Designing a nanobody against a BrnT family toxin

The chemical problem at this site on the BrnT family toxin from Deinococcus was its mixture of surfaces. Aromatic and aliphatic side chains lay close to charged groups and backbone available for hydrogen bonding, so a nanobody had to cover the greasy parts without stranding the polar ones.

The target sequence was: MEFNWDFANLEHIARHKVEPEEAEEAATDPDAVSQPAHRGPGGQARFAFIGATEAGRLLVVVLEPRGEKARVVTARPASTEERRRYELQE

The starting nanobody was: QLQLVESGGGLVQPGGSLRLSCEASGFTFSRYSMGWYRQAPGKQRELVAFISSRGNTNYADSVKGRFTISRDNAKNTVYLQMNSLRPEDTAIYYCATARAPLALVLGVDLYWGKGTPVTVSS

Folding the sequences together gives this model.
Amino acid sequence: MEFNWDFANLEHIARHKVEPEEAEEAATDPDAVSQPAHRGPGGQARFAFIGATEAGRLLVVVLEPRGEKARVVTARPASTEERRRYELQE
Amino acid sequence: QLQLVESGGGLVQPGGSLRLSCEASGFTFSRYSMGWYRQAPGKQRELVAFISSRGNTNYADSVKGRFTISRDNAKNTVYLQMNSLRPEDTAIYYCATARAPLALVLGVDLYWGKGTPVTVSS
């Protein structure tokens, strides 16, 4: 599994105090919960996941497929309600 | 070893319904995400729907509201209920599996079935 990182998306997730490794861990969580995502400005498909890092931090990660790679559009801590959805999903 | 066997495809008229099944073996089914892809003649394979190990579902826009993915962990089987079928749904439908849902979204690191053909035609 490969991710597209550049200065722009690294800077964006840093504003939420999220490291790229954390975003990758949450995005590849086998128990991740998908939720609706808006299309990108050019009509690109986007996917949103609530997932856990190895340390147990819950993040929402929004991704755009880029061929066989994923571009992280944003990653942020999950809200209380998003955490509840992740924990109650069985 | 790891096997995915699709069934339930066939010829159906527009507006009709089909239920596809994919029986899995050789892995712990309940811990894997399952997906349905399709490939129409001359087109790239595209994701139709996926269901996570925990039952969370996602659908391509073109099938949303018409198709329903489900799983029965006791039978190691994933289903695709296809309603209101259209000629553009004509394709070979493939079952696929991966540990994480993102792999199904990207189409990477998947294990594939052999496919079951679906034809929607008058």

Every structure and change in binding described here came from computation, and none was measured. Residues were numbered sequentially along each chain, not by an antibody scheme.

At the start, the binder's CDR3 lay across target residues including Met1, Phe47, Phe49 and Leu63, while CDR2 met the target around Asp31, Ser34 and Gln89. At each step a script made replacements in the best design so far, called the template.

1. Arg99Leu and Leu102Phe came together in CDR3. Arg99 had only grazed target Pro30, whereas Leu102 had nestled among target Met1, Phe3, Ala27 and Leu63. The pair was predicted to be very harmful. Leu99 still grazed Pro30, and Phe102 traded Phe3 and Ala27 for target Phe49 and Ala70. The ring may have fitted poorly, or the arginine may have mattered; this step could not separate the two.

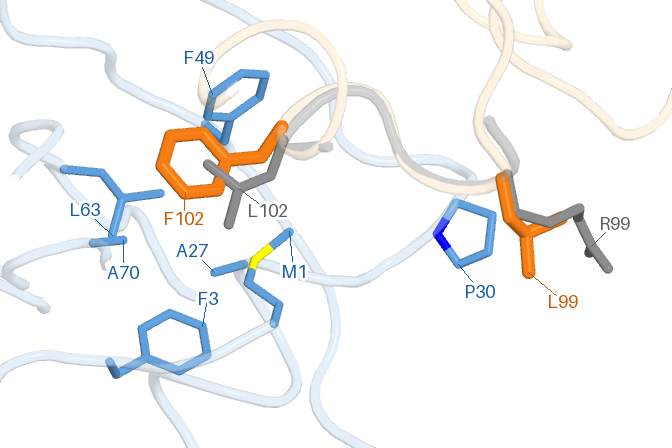
Leu102Phe and Arg99Leu near target Met1, Pro30, Phe49 and Leu63, with old side chains gray, new ones orange and target residues blue. In every panel, a dashed line is a polar contact in that particular model; the text goes by what most predictions agree on, which may be fewer bonds.

2. Leu102Lys changed the same leucine, and Val108Pro changed a CDR3 valine that had rested on target Met1 and Glu68. The variant was far inferior by the score, and it could not be placed reliably on the target. A charge among greasy side chains was a plausible cause, as was a proline constraining the loop.

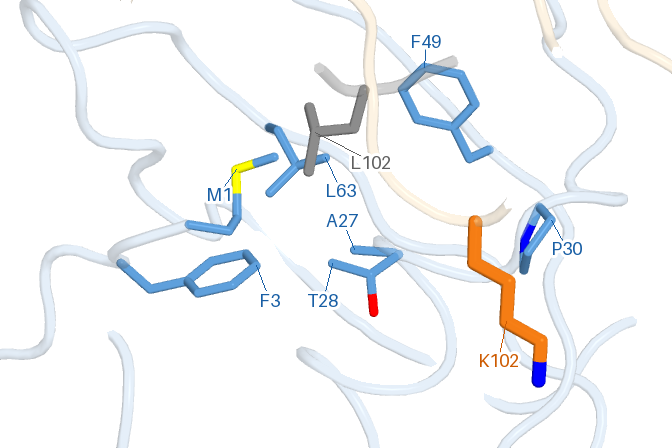
Leu102Lys, laid onto the template's pose, among target Met1, Phe3, Ala27 and Leu63.

3. Leu102Val shortened that leucine, while Arg54Val replaced a CDR2 arginine that had touched target Asp31, Gln89 and Glu90 and hydrogen-bonded to the backbone of Tyr86 and Gln89. This was predicted to be harmful. Val54 kept only a contact with Gln89, and Val102 lost target Phe3 while gaining Thr28 and Phe49. Lost reach at either position could have accounted for the decline.

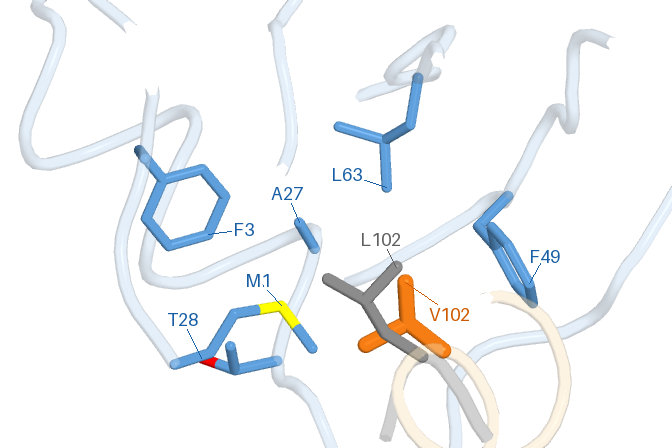
Leu102Val with target Phe3, Ala27, Thr28, Phe49 and Leu63.

4. Arg99Asn was made alone, at the CDR3 position that just brushed target Pro30. By the score it was far inferior to the template. Asn99 brushed Pro30 too, so the contacts offered no explanation. The arginine perhaps supported the shape of the loop or complemented the target's overall negative charge.

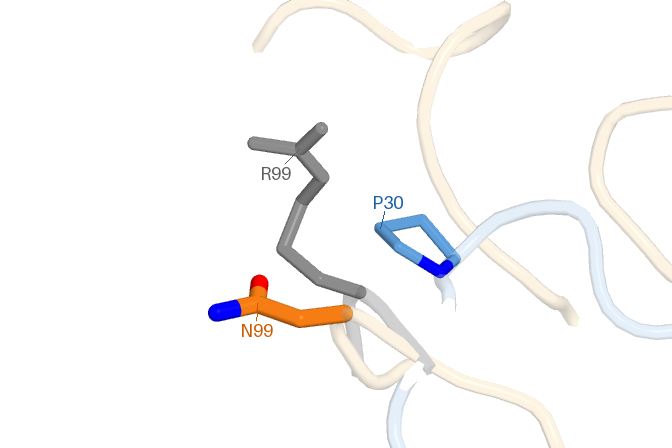
Arg99Asn beside target Pro30.

5. Leu102Thr put a hydroxyl into the leucine's hydrophobic cluster, and Asp109Arg reversed a CDR3 charge that had hardly reached target Met1. Together they were predicted to be harmful. Thr102 hydrogen-bonded to the backbone of target Ala27 but lost Met1 and Phe3, and Arg109 formed a salt bridge with target Glu2. Elsewhere, polar contacts came and went, including the loss of the bridge from binder Asp61 to target Arg39. The new bonds apparently did not repay what was given up.

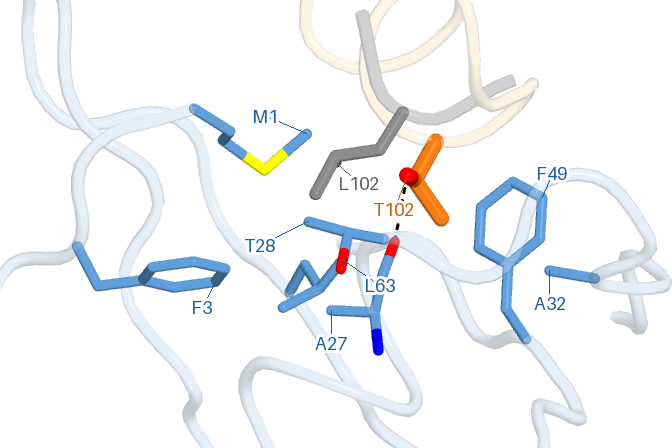
Leu102Thr with target Met1, Phe3, Ala27, Phe49 and Leu63.

6. Leu106Glu replaced a CDR3 leucine lying against target Met1, Pro65, Lys69 and Ala70. The prediction was that it would be very harmful, and no dependable binding pose emerged. Although a lysine was nearby, this patch probably offered mostly hydrocarbon, which would poorly compensate a carboxylate for shedding its water.

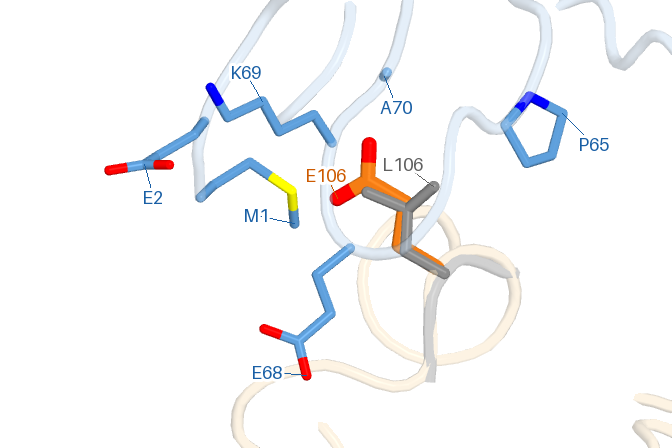
Leu106Glu, laid onto the template's pose, near target Met1, Pro65, Lys69 and Ala70.

7. Asn56Leu altered a CDR2 residue that had touched target Val33 and hydrogen-bonded to both the backbone and side chain of Ser34. The result was far inferior by the score, with the nanobody's position left uncertain. Leucine is close to asparagine in size but has no amide, so the missing hydrogen bonds were the likely cause.

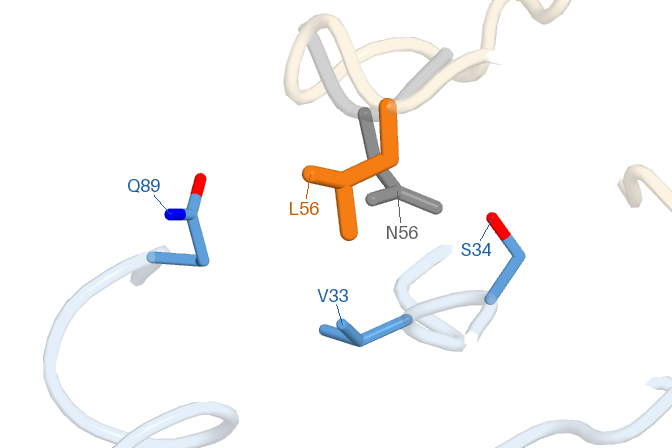
Asn56Leu with target Val33, Ser34 and Gln89.

8. Ala100Asn and Val108Ser made two CDR3 positions more polar. The alanine had touched target Thr28, and the valine target Met1 and Glu68. The pair was predicted to be harmless but brought no gain, and the template stayed. Asn100 kept Thr28, while Ser108 kept only Glu68. Neither position seemed to depend on a hydrophobic side chain.

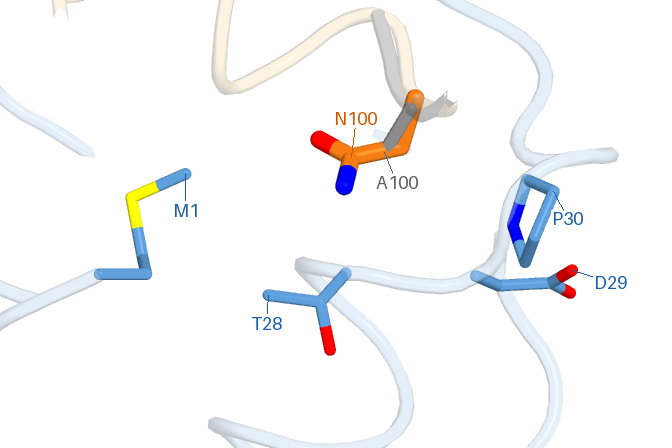
Ala100Asn near target Thr28, Asp29 and Pro30.

9. Arg99Glu reversed the charge of the residue skimming target Pro30. This replacement was predicted to be very harmful. Glu99 remained on the fringe, but binder Phe50, Arg54 and Leu106 lost contacts with target Phe49, Tyr86 and Lys69, respectively. Since neutral asparagine had also fared badly, losing arginine, perhaps as a support for the loop, was a better explanation than repulsion alone.

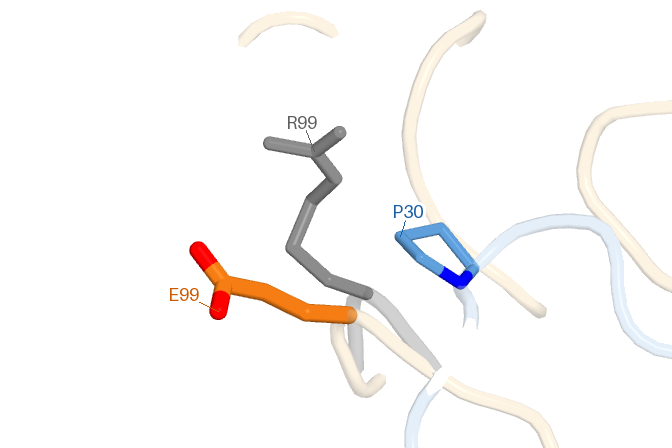
Arg99Glu beside target Pro30.

10. Ala100Phe placed a large ring where a methyl group had met target Thr28. The variant was about level by the score and was not kept. Phe100 retained Thr28 and also reached target Met1. There appeared to be room here, but little reward for filling it with hydrocarbon.

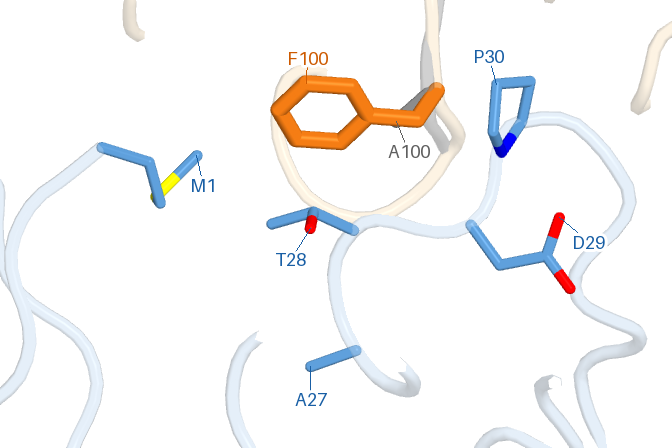
Ala100Phe near target Met1, Thr28 and Pro30.

11. Pro101Arg and Leu102Phe changed neighbors in CDR3. The proline had lain on target Pro30 and Phe49, next to the leucine's hydrophobic cluster. The combination was predicted to be very harmful, and the complex could not be modelled with confidence. Losing the rigid proline, adding a charge or crowding position 102 could each have contributed.

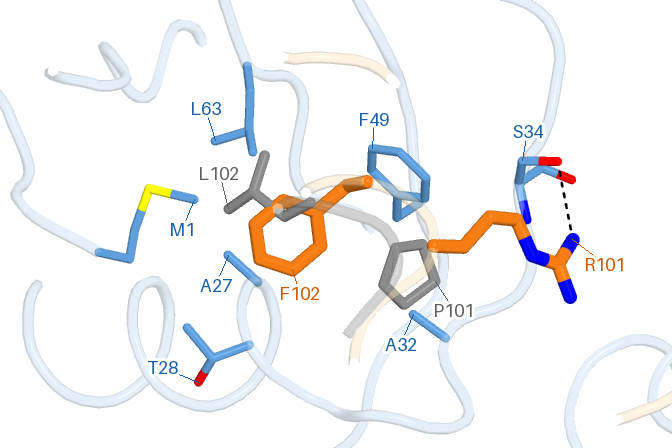
Pro101Arg and Leu102Phe with target Ala27, Ser34, Phe49 and Leu63.

12. Asn56Arg put a long, charged side chain in place of the amide bonded to target Ser34. It proved far inferior by the score and yielded no trustworthy pose. Arginine can donate hydrogen bonds, yet it failed as leucine had, suggesting that the position needed asparagine's short reach and particular geometry.

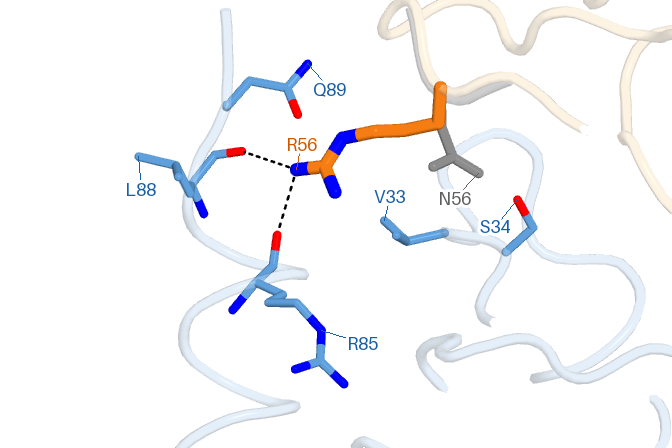
Asn56Arg with target Val33, Ser34, Arg85 and Gln89.

13. Ala100Asn, beside target Thr28, was paired with Leu102Ile, in the cluster of target Met1, Phe3, Ala27 and Leu63. These were predicted to be very harmful, leaving the binding arrangement unresolved. Because Asn100 had been tolerated in step 8, suspicion fell on isoleucine, whose branch next to the backbone may have suited the site poorly. It was not tested alone, however.

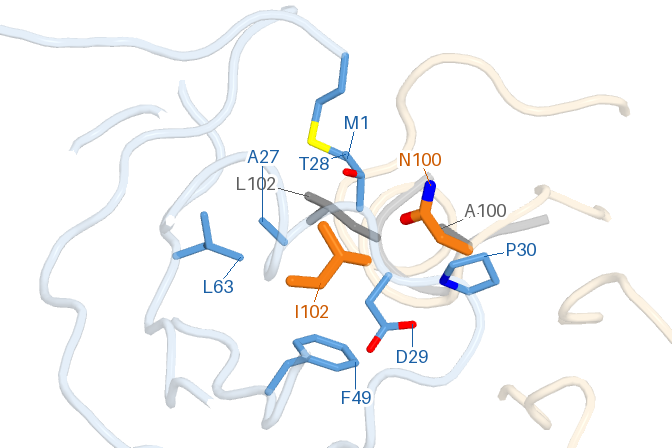
Ala100Asn and Leu102Ile with target Met1, Ala27, Thr28 and Leu63.

14. Ser53Arg lengthened a CDR2 residue that had scarcely reached target Pro30 and Asp31. It was predicted to be helpful, and the variant became the template. Arg53 formed a salt bridge with Asp31. The longer side chain probably carried a positive charge to a carboxylate that serine had left largely unused.

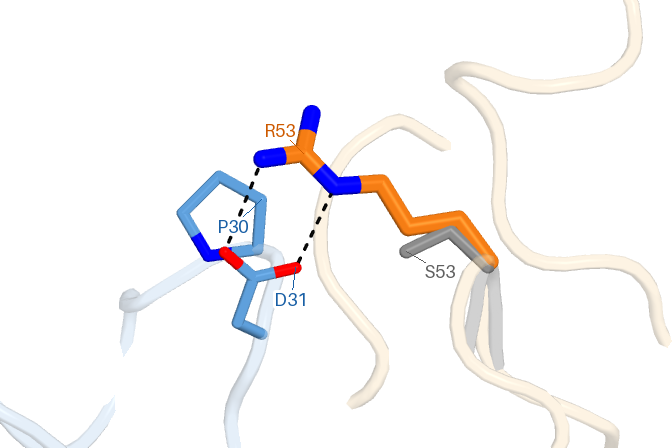
Ser53Arg beside target Pro30 and Asp31.

15. Asn58Trp enlarged a CDR2 residue in marginal contact with target Ser34 and Phe47. The design was superior by the score, so Trp58 joined Arg53 in the template. The indole settled against Phe47, and Arg53 gained contact with target Pro30, although binder Arg54 lost its hydrogen bond to the backbone of target Tyr86. Covering more of the aromatic surface was the likely benefit.

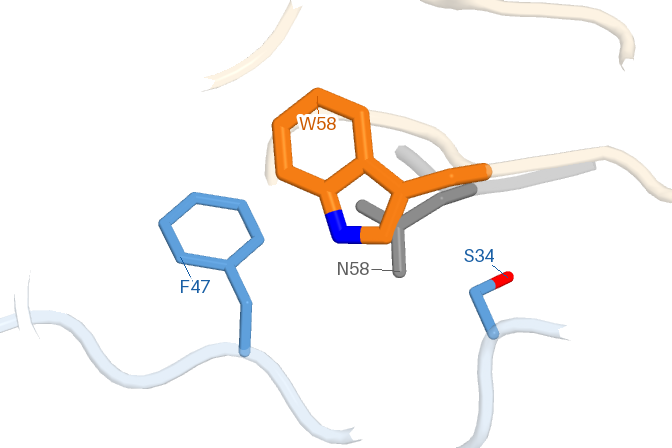
Asn58Trp beside target Ser34 and Phe47.

16. Arg53Lys exchanged one positive residue for another where arginine had touched target Pro30 and paired with Asp31. The exchange was predicted to be harmful, and arginine stayed. Lys53 kept both interactions, and a few contacts even appeared elsewhere, so the contacts did not explain the loss. The broad guanidinium group may have engaged the carboxylate better than an amine could.

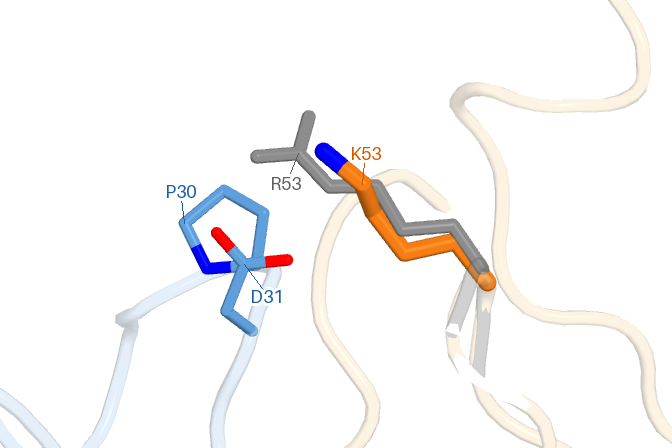
Arg53Lys beside target Pro30 and Asp31.

17. Arg54Lys and Trp58Tyr changed CDR2 residues that had rested, respectively, on target Asp31 and Gln89 and on target Phe47. They were predicted to be harmless, without advantage, and the template was unchanged. Lys54 kept its neighbors and added a salt bridge to Asp31, while Tyr58 still met Phe47. Another aromatic ring seemed adequate, though opposing effects of the two replacements could have cancelled.

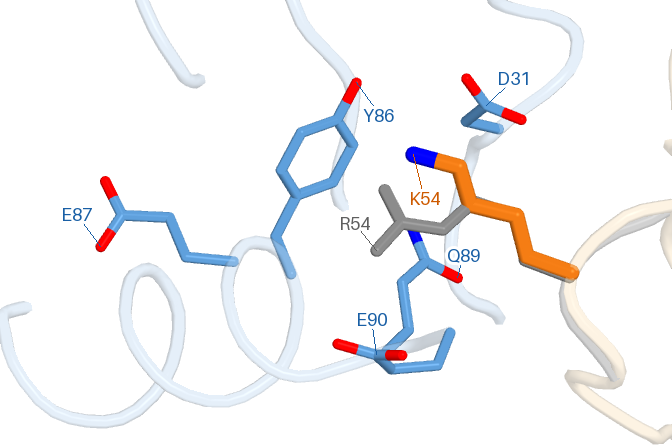
Arg54Lys with target Asp31, Tyr86, Gln89 and Glu90.

18. Ala100Asn was combined with Leu106Ile in CDR3. The alanine had touched target Thr28, and the leucine target Met1, Pro65, Lys69 and Ala70. This design was superior by the score and became the template. Asn100 added a hydrogen bond to the backbone of Thr28, and Ile106 kept the leucine's partners while reaching target Glu68; binder Phe50 lost contact with target Ser34. The new bond, the reshaped packing or both could have helped, as neither replacement was tried alone.

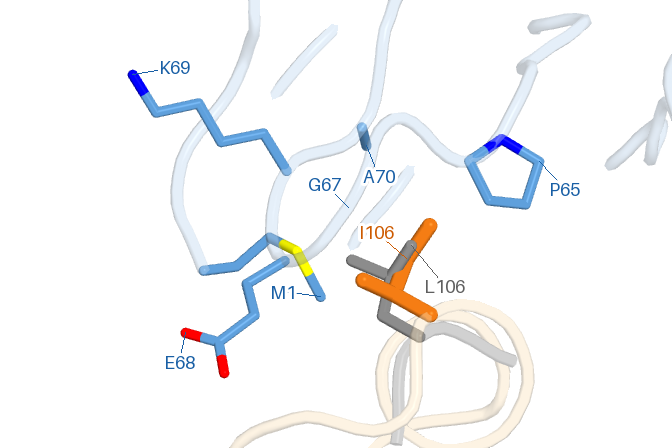
Leu106Ile with target Met1, Pro65, Glu68, Lys69 and Ala70.

The best design overall carried Ser53Arg, Asn58Trp, Ala100Asn and Leu106Ile, and it was far superior to the start by the score, with a confidently predicted interface.

Its sequence was: QLQLVESGGGLVQPGGSLRLSCEASGFTFSRYSMGWYRQAPGKQRELVAFISRRGNTWYADSVKGRFTISRDNAKNTVYLQMNSLRPEDTAIYYCATARNPLALVIGVDLYWGKGTPVTVSS

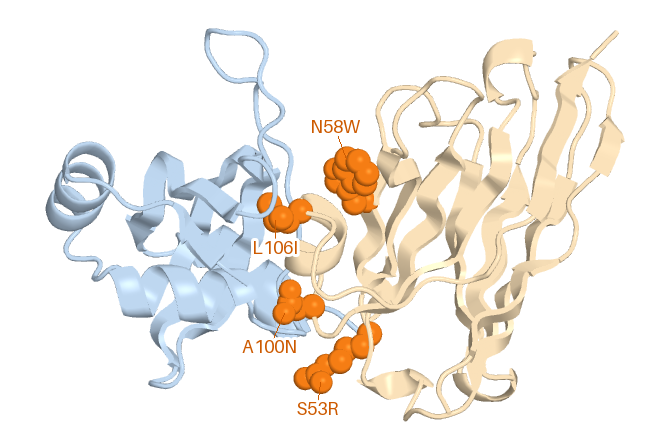
The whole final complex, with the target pale blue, the binder pale orange and the side chains that differ from the start as orange spheres.

What the predictions favored in the binder's CDR3 was a closely fitted hydrophobic surface: Pro101 on target Pro30 and Phe49, Leu102 among target Met1, Phe3, Ala27 and Leu63, and an aliphatic residue at 106 against target Pro65 and Ala70. Every variant lacking Leu102 fared worse, although each carried a second replacement. Binder positions 100 and 108 appeared more permissive, with Asn100 able to bond to the target backbone.

In CDR2, the predictions favored arginine over serine or lysine at 53, facing target Asp31, asparagine at 56 for target Ser34, and an aromatic ring at 58 against target Phe47. They argued against putting charges into the hydrophobic contacts of CDR3, against giving up the binder's Asn56, and against replacing its Arg99, which mattered greatly in the models despite hardly meeting the target.